The target was a DeoR family transcriptional regulator from Oscillospiraceae, possibly a single domain of it.

Target sequence: MGPSERRQAIWEYLCSARFDTTKHLADRFGVCERTIRSDLLALACTYPIETSFGPYGGIRVSNWYHPK

Starting antibody Fv, numbered sequentially along each chain: VH: QVQLQQSGAELARPGASVKLSCKATGYTFTDYPIQWVKQRPGQGMEWIGAIDPDDGDIRYTQKFKGKATLTADKSSSTAFMQLRSLASEDSAVYYCARVYIGAGTIEFDYWGQGTTLTVSS VL: QAVVTQESALTTSPGETVTLTCRSSTGAITENNFANWVQEKPDHLFTGLIGGTSKRIPGVPARFSGSLIGDKAALTITGAQTEDEAIYFCALVYGDYSVFGGGTKLTVL

All structures and binding effects here were predicted from modelled interfaces, and none was measured.

## Round 1: heavy-chain 103

The opening swap was heavy-chain A103→G, in CDR-H3, where the alanine's backbone made a hydrogen bond to target D20. This swap was predicted to improve binding, and the variant became the current lead.

Glycine kept the bond to D20. Elsewhere, light-chain S98 gained a hydrogen bond to target Y56, while heavy-chain A50 lost contact with that ring. Since the D20 bond needed no side chain, removing the methyl group may have let the loop settle more comfortably against the target.

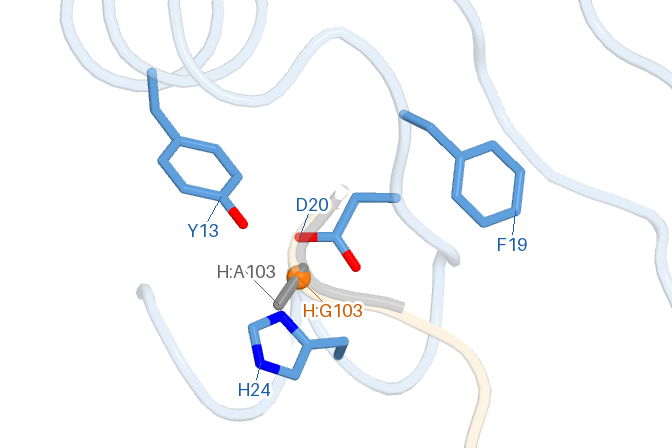
Heavy-chain A103→G near target Y13, F19, D20 and H24, with the old side chain in gray, the new one in orange and target residues in blue. Dashes in these pictures mark polar contacts in a single prediction; the text goes by what most predictions agree on, which may be fewer bonds.

## Round 2: heavy-chain 103 and light-chain 97

Heavy-chain G103→E was paired with light-chain Y97→D. The glycine held the backbone bond to target D20, and the CDR-L3 tyrosine only grazed target Y56. The variant was predicted to bind far less tightly than the current lead and was dropped.

E103 preserved the backbone bond, but D97 had no consistent target contact. Heavy-chain T30 lost its backbone hydrogen bond to target K23, and light-chain V93 came away from Y56. New contacts from heavy-chain A50 to Y56 and light-chain D96 to target F53 evidently did not compensate. A carboxylate near the acidic D20 could have been unfavorable, as could one near the Y56 ring, and this round could not separate them.

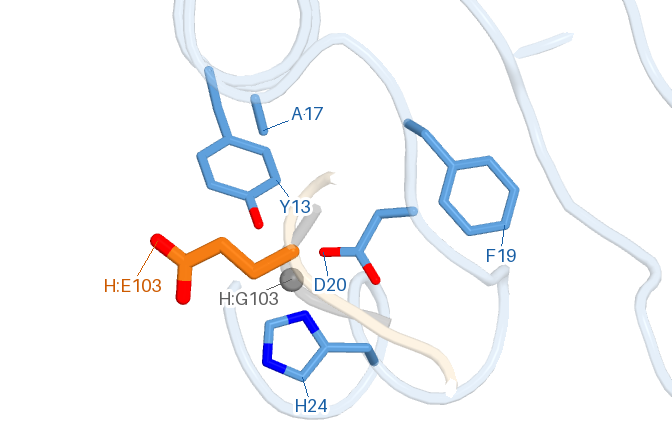
Heavy-chain G103→E with target Y13, A17, F19, D20 and H24.

## Round 3: heavy-chain 104 and light-chain 34

This round combined heavy-chain G104→S with light-chain F34→L. Both original residues met target F19, the CDR-H3 glycine through a hydrogen bond between backbones and the CDR-L1 phenylalanine through side-chain packing. With these swaps, the antibody was expected to bind much less readily, so neither was kept.

The model could not place the variant reliably, leaving no contacts to interpret. Disturbing both the backbone and the ring contacts of F19 was a plausible cause, though either swap might have been responsible.

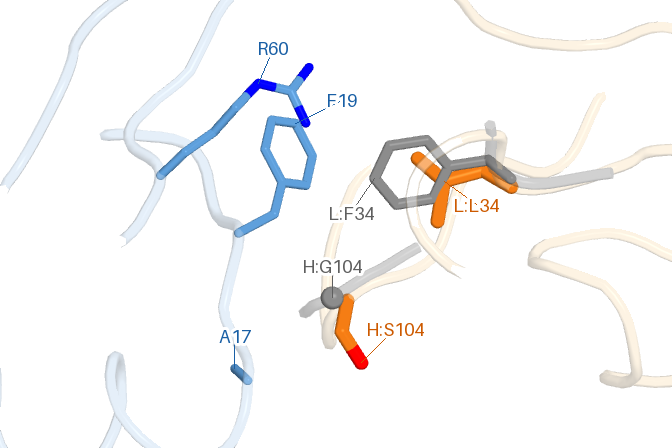
Heavy-chain G104→S and light-chain F34→L with target A17, F19 and R60.

## Round 4: heavy-chain 103

Heavy-chain G103→I put a branched side chain on the residue whose backbone bonded to target D20. Predicted binding strength was far below that of the current lead, and the glycine stayed.

No trustworthy binding arrangement emerged. Isoleucine is bulky and restricts its own backbone, so the result fitted the idea that this bend of CDR-H3 needed to be compact or flexible.

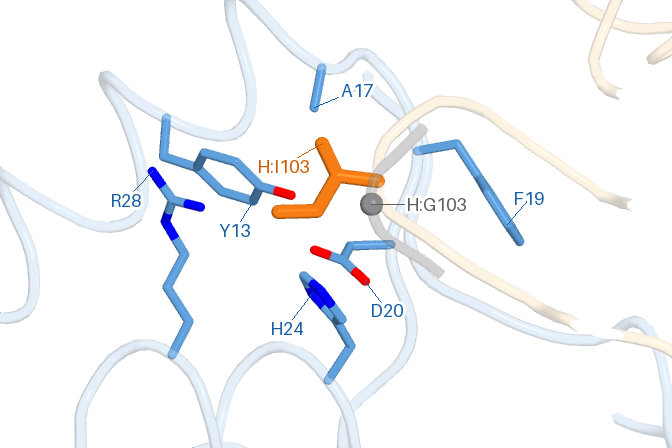
Heavy-chain G103→I, laid onto the earlier design's pose, with target Y13, A17, F19, D20, H24 and R28.

## Round 5: heavy-chain 51 and light-chain 97

The swaps were heavy-chain I51→L, in CDR-H2, and light-chain Y97→F. The isoleucine lay at the fringe of target P55, and the tyrosine at the fringe of target Y56. The modelled interaction kept about the strength of the current lead, which was not replaced.

Both new residues made the same glancing contacts as the old ones. These conservative changes at marginal positions suggested that neither the isoleucine's exact shape nor the tyrosine's hydroxyl mattered much.

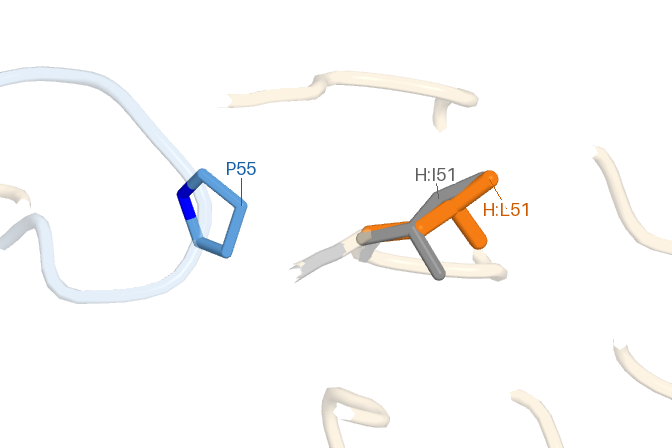
Heavy-chain I51→L with target P55.

## Round 6: heavy-chain 104

Heavy-chain G104→A added a methyl group to the residue that bonded to the backbone of target F19. The swap was predicted to worsen binding and was not carried forward.

Alanine retained the hydrogen bond and even added a contact with target A17, so the contacts alone did not explain the loss. The loop may have needed a backbone shape that glycine adopts more easily, or the methyl may have crowded a close approach.

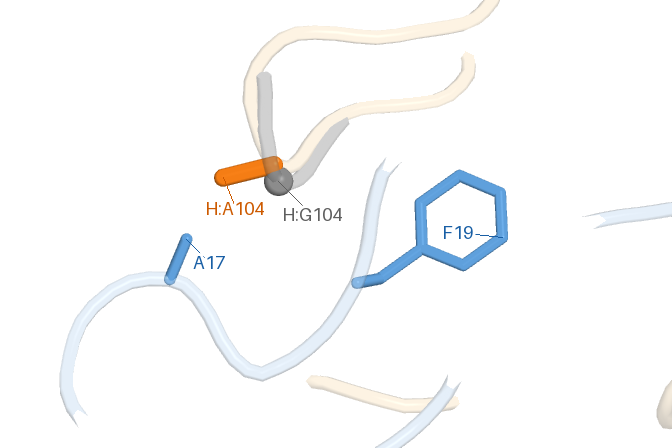
Heavy-chain G104→A with target A17 and F19.

## Round 7: heavy-chain 50

Heavy-chain A50→R replaced a small CDR-H2 residue that rested against target P55. This variant was computed to bind far less tightly than the current lead and was set aside.

Its position on the target could not be modelled with confidence. The alanine sat where the antibody received P55 and Y56, and a long, charged side chain probably could not fit that snug, largely nonpolar space.

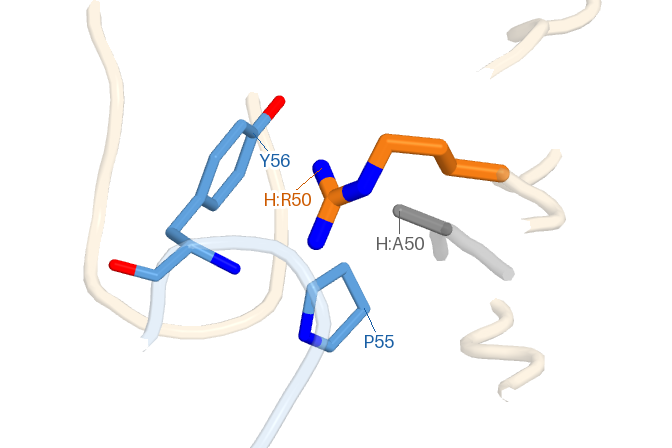
Heavy-chain A50→R with target P55 and Y56.

## Round 8: heavy-chain 102

Next came heavy-chain G102→S, at a CDR-H3 glycine that lightly brushed target F19, D20, T21 and H24. The antibody was now predicted to bind less readily, and the current lead stood.

Serine skimmed F19, D20 and H24 without adding a hydrogen bond. Light-chain S98 lost its bond to target Y56, although heavy-chain A50 regained contact with Y56 and light-chain N32 packed against target N63. The side chain may have shifted the loop enough to alter how the whole antibody sat.

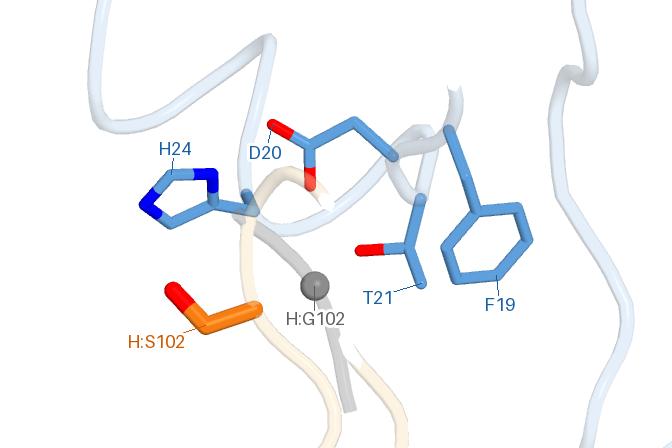
Heavy-chain G102→S with target F19, D20, T21 and H24.

## Round 9: heavy-chain 104

Heavy-chain G104→S was tested alone, again at the backbone partner of target F19. Its expected binding strength was much lower than the current lead's, and it was discarded.

Serine made no stable target contact, so the F19 bond was gone. The hydrogen bonds from heavy-chain T30 to target K23 and from light-chain S98 to target Y56 also disappeared. This swap could by itself have accounted for round 3, leaving the effect of light-chain F34→L unknown. Together with the alanine result, it suggested that even small side chains were hard to accommodate here.

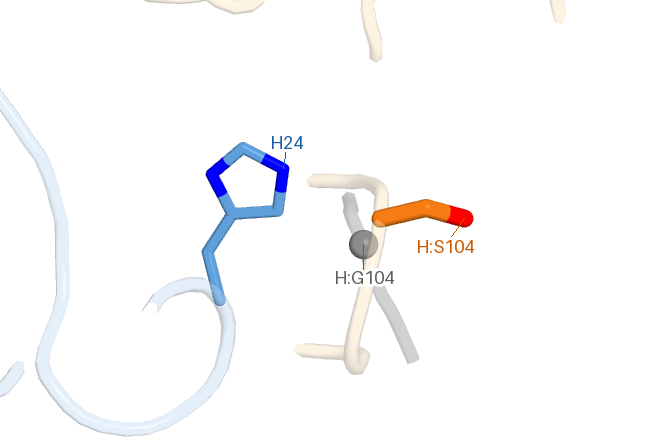
Heavy-chain G104→S, with the old binder laid onto the new pose and target H24 drawn.

## Round 10: heavy-chain 31 and light-chain 34

Heavy-chain D31→R was made together with light-chain F34→Y. The CDR-H1 aspartate had only a marginal contact with target K23, while the phenylalanine lay against target F19. The predicted interaction gained strength, and the variant became the current lead, carrying both swaps forward.

R31 lay along target K23 and H24 and formed a salt bridge with target D27. Y34 made a hydrogen bond to target R60. The gain came despite heavy-chain T30 losing its bond to K23, and heavy-chain I106 and F108 losing contact with F19 and target Y56, respectively.

Both swaps made chemical sense: arginine brought reach and a charge opposite to that of D27, and tyrosine added a polar tip while preserving the ring. Neither was tested alone, so the credit belonged to the pair.

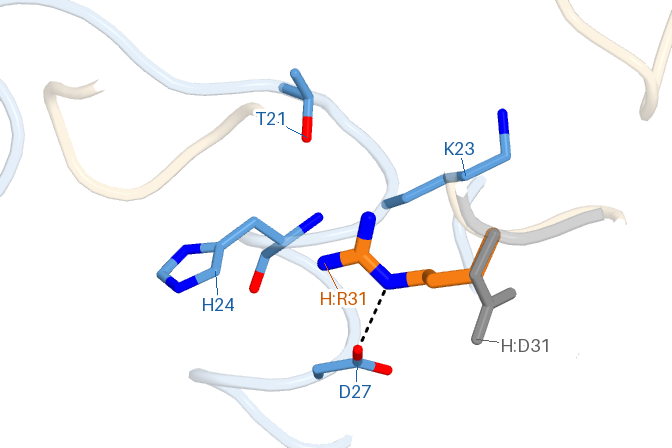
Heavy-chain D31→R with target T21, K23, H24 and D27.

## Round 11: light-chain 97

Light-chain Y97→H changed the CDR-L3 ring that grazed target Y56. The swap was predicted to improve binding, and this variant took over as the current lead.

Histidine itself still made only slight contact with Y56. However, heavy-chain F108 and light-chain S98 now packed against Y56, and heavy-chain R59 against target G54. The benefit was probably indirect, with the smaller ring letting nearby residues close around this target loop. That reading fitted the lack of change with the similarly sized phenylalanine. The poor aspartate variant had included a second swap and said little about this position alone.

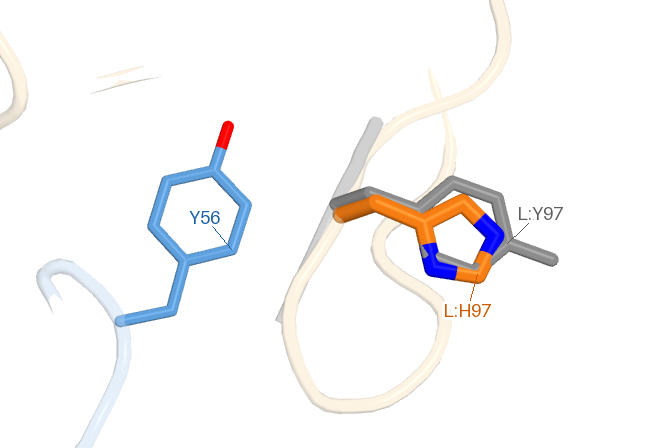
Light-chain Y97→H with target Y56.

## Round 12: light-chain 94

Light-chain Y94→L altered a CDR-L3 residue with no persistent target contact. The variant was predicted to bind about as tightly as the current lead and was not adopted.

Leucine did not engage the target either. Despite belonging to a binding loop, this position seemed to lie outside the working interface.

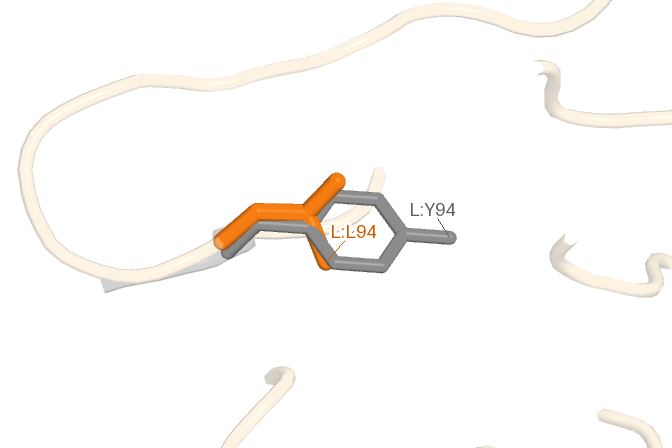
Light-chain Y94→L, with no target residue close enough to be drawn.

## Round 13: heavy-chain 58

Heavy-chain I58→A shortened a CDR-H2 side chain on the edge of target P55. The antibody was expected to bind much as before, and the isoleucine was retained.

Alanine lost that faint contact. Heavy-chain D52 moved against P55, while heavy-chain D57 and R59 stopped packing against target G54 and heavy-chain F108 left target Y56. These rearrangements had little net effect, suggesting that the isoleucine contributed little and that the surrounding contacts had some play.

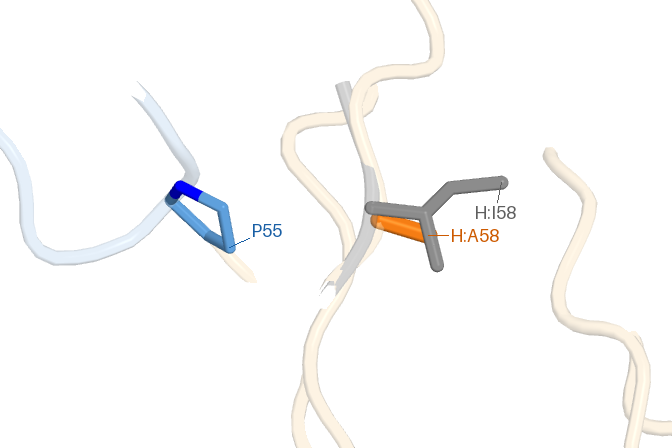
Heavy-chain I58→A with target P55.

## Round 14: heavy-chain 103

Heavy-chain G103→I was tried again, now on the lead from round 11, where the glycine's backbone still bonded to target D20. Predicted binding strength fell far below that of the current lead, and the swap was rejected.

Once more, the model found no dependable placement. The swaps acquired since round 4 had apparently not made this bend any more tolerant of bulk.

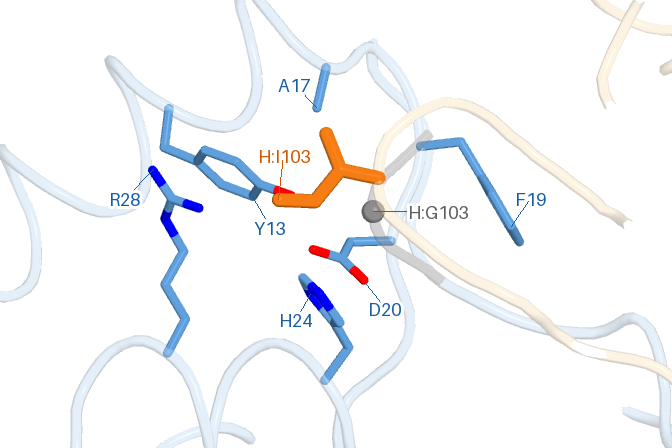
Heavy-chain G103→I, superposed on the earlier design's pose, with target Y13, A17, F19, D20, H24 and R28.

## Round 15: light-chain 32 and 94

Light-chain N32→D was combined with light-chain Y94→L. The CDR-L1 asparagine made a hydrogen bond to target N63, and the tyrosine had no lasting contact. The computed interaction stayed about level with the current lead, so neither swap was taken forward.

D32 kept the N63 bond and added a salt bridge with target R60, while L94 remained clear of the target. Since Y94→L alone had changed little, the new salt bridge apparently added little too. The cost of stripping water from the two charges may have offset their attraction.

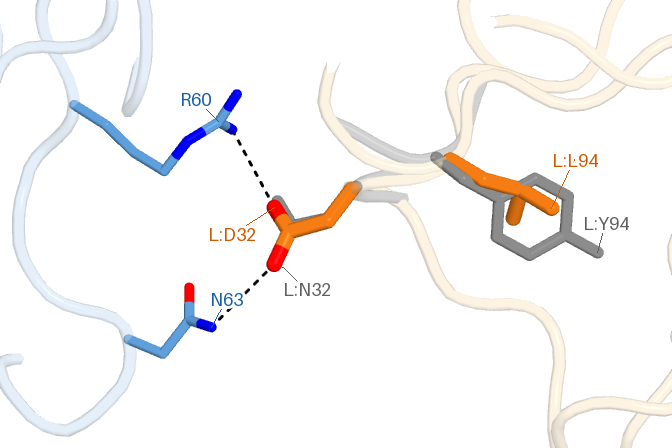
Light-chain N32→D and Y94→L with target R60 and N63.

## Round 16: heavy-chain 54

Heavy-chain D54→Y replaced a CDR-H2 aspartate that lay against target K23 and formed a salt bridge with it, while also sitting near the like charge of target E33. The swap was predicted to worsen binding sharply, and the aspartate stayed.

Tyrosine still touched K23 but could not pair with its charge, and heavy-chain R31 lost its own contact with that lysine. The salt bridge was probably worth much more than any relief from repulsion by E33, though the ring's bulk may also have hurt.

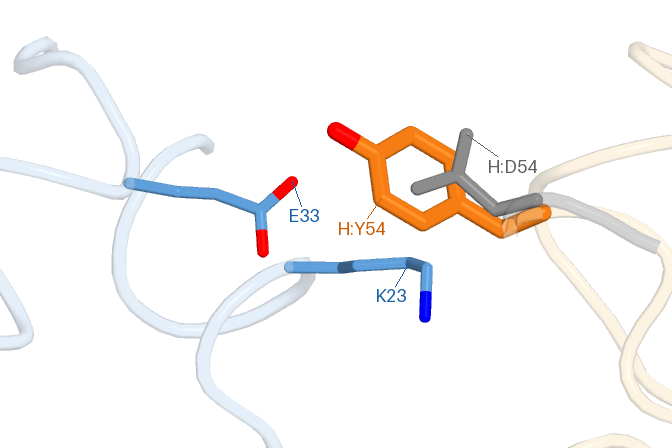
Heavy-chain D54→Y with target K23 and E33.

## Round 17: heavy-chain 51 and light-chain 98

Heavy-chain I51→V was paired with light-chain S98→L. The isoleucine grazed target P55, and the CDR-L3 serine both hydrogen-bonded to target Y56 and packed against it. The variant was predicted to bind less tightly than the current lead and was not kept.

Valine preserved the light contact with P55, but leucine lost the hydrogen bond and only skimmed Y56. Heavy-chain D52 gained contact with P55, and heavy-chain D57 stopped packing against target G54. Loss of the serine hydroxyl was the likelier cause, although the two swaps were not separated.

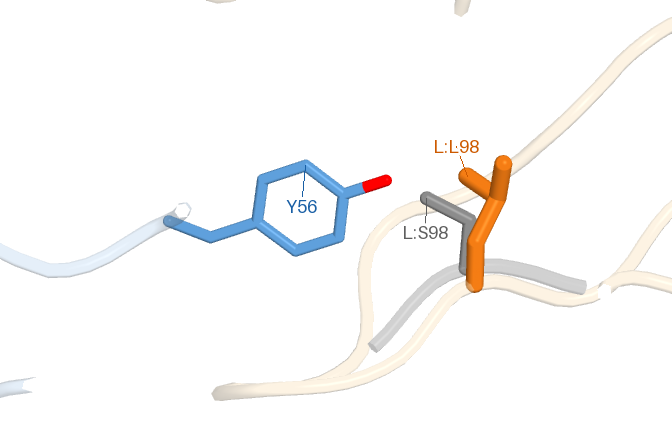
Light-chain S98→L with target Y56.

## What the target wanted

The best design overall came from round 11. It carried heavy-chain D31→R and A103→G with light-chain F34→Y and Y97→H. It had a confidently modelled interface and was predicted to bind far better than the starting antibody.

Final sequence: VH: QVQLQQSGAELARPGASVKLSCKATGYTFTRYPIQWVKQRPGQGMEWIGAIDPDDGDIRYTQKFKGKATLTADKSSSTAFMQLRSLASEDSAVYYCARVYIGGGTIEFDYWGQGTTLTVSS VL: QAVVTQESALTTSPGETVTLTCRSSTGAITENNYANWVQEKPDHLFTGLIGGTSKRIPGVPARFSGSLIGDKAALTITGAQTEDEAIYFCALVYGDHSVFGGGTKLTVL

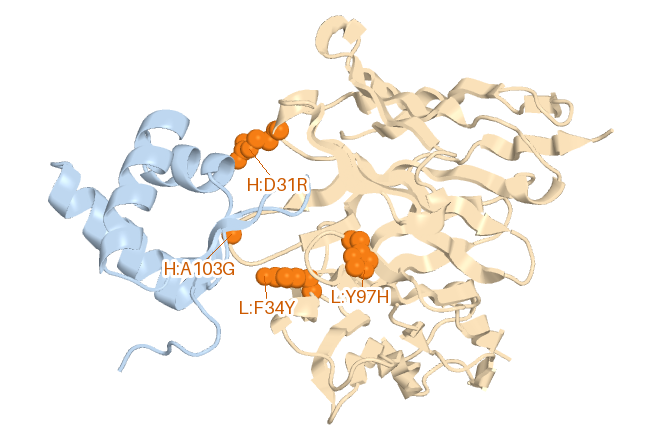
The whole final complex, with the target in pale blue, the antibody in pale orange and side chains that differ from the start as orange spheres.

The predictions favored a close enclosure around the target's G54–P55–Y56 loop. Heavy-chain W47, V99, I101 and F108 and light-chain V93 supplied aromatic and aliphatic packing for Y56, while heavy-chain Q35 and W47 and light-chain S98 supplied hydrogen bonds. Heavy-chain P33, A50 and R59 met P55, and heavy-chain D57 and R59 bonded to the target backbone at G54 and F53. Of these antibody positions, only heavy-chain 50 and light-chain 98 were varied, and the results argued for a small residue at the former and, less directly, a small hydroxyl side chain at the latter. Histidine was preferred to tyrosine at light-chain 97.

At target F19 and D20, the predictions favored backbone hydrogen bonds from a glycine-rich CDR-H3, with heavy-chain I101 and I106 and light-chain Y34 covering the F19 ring. On the nearby helix they favored complementary charges: an acid at heavy-chain 54 for target K23 and an arginine at heavy-chain 31 for target D27. That arginine was supported only jointly with light-chain Y34, which bonded to target R60.

The changes to avoid, by these predictions, were side chains at heavy-chain 102 to 104, a long charged residue at heavy-chain 50, and loss of the acid at heavy-chain 54. The swaps tried at heavy-chain 58 and light-chain 32 and 94, along with leucine at heavy-chain 51, made little predicted difference, even when one added a salt bridge.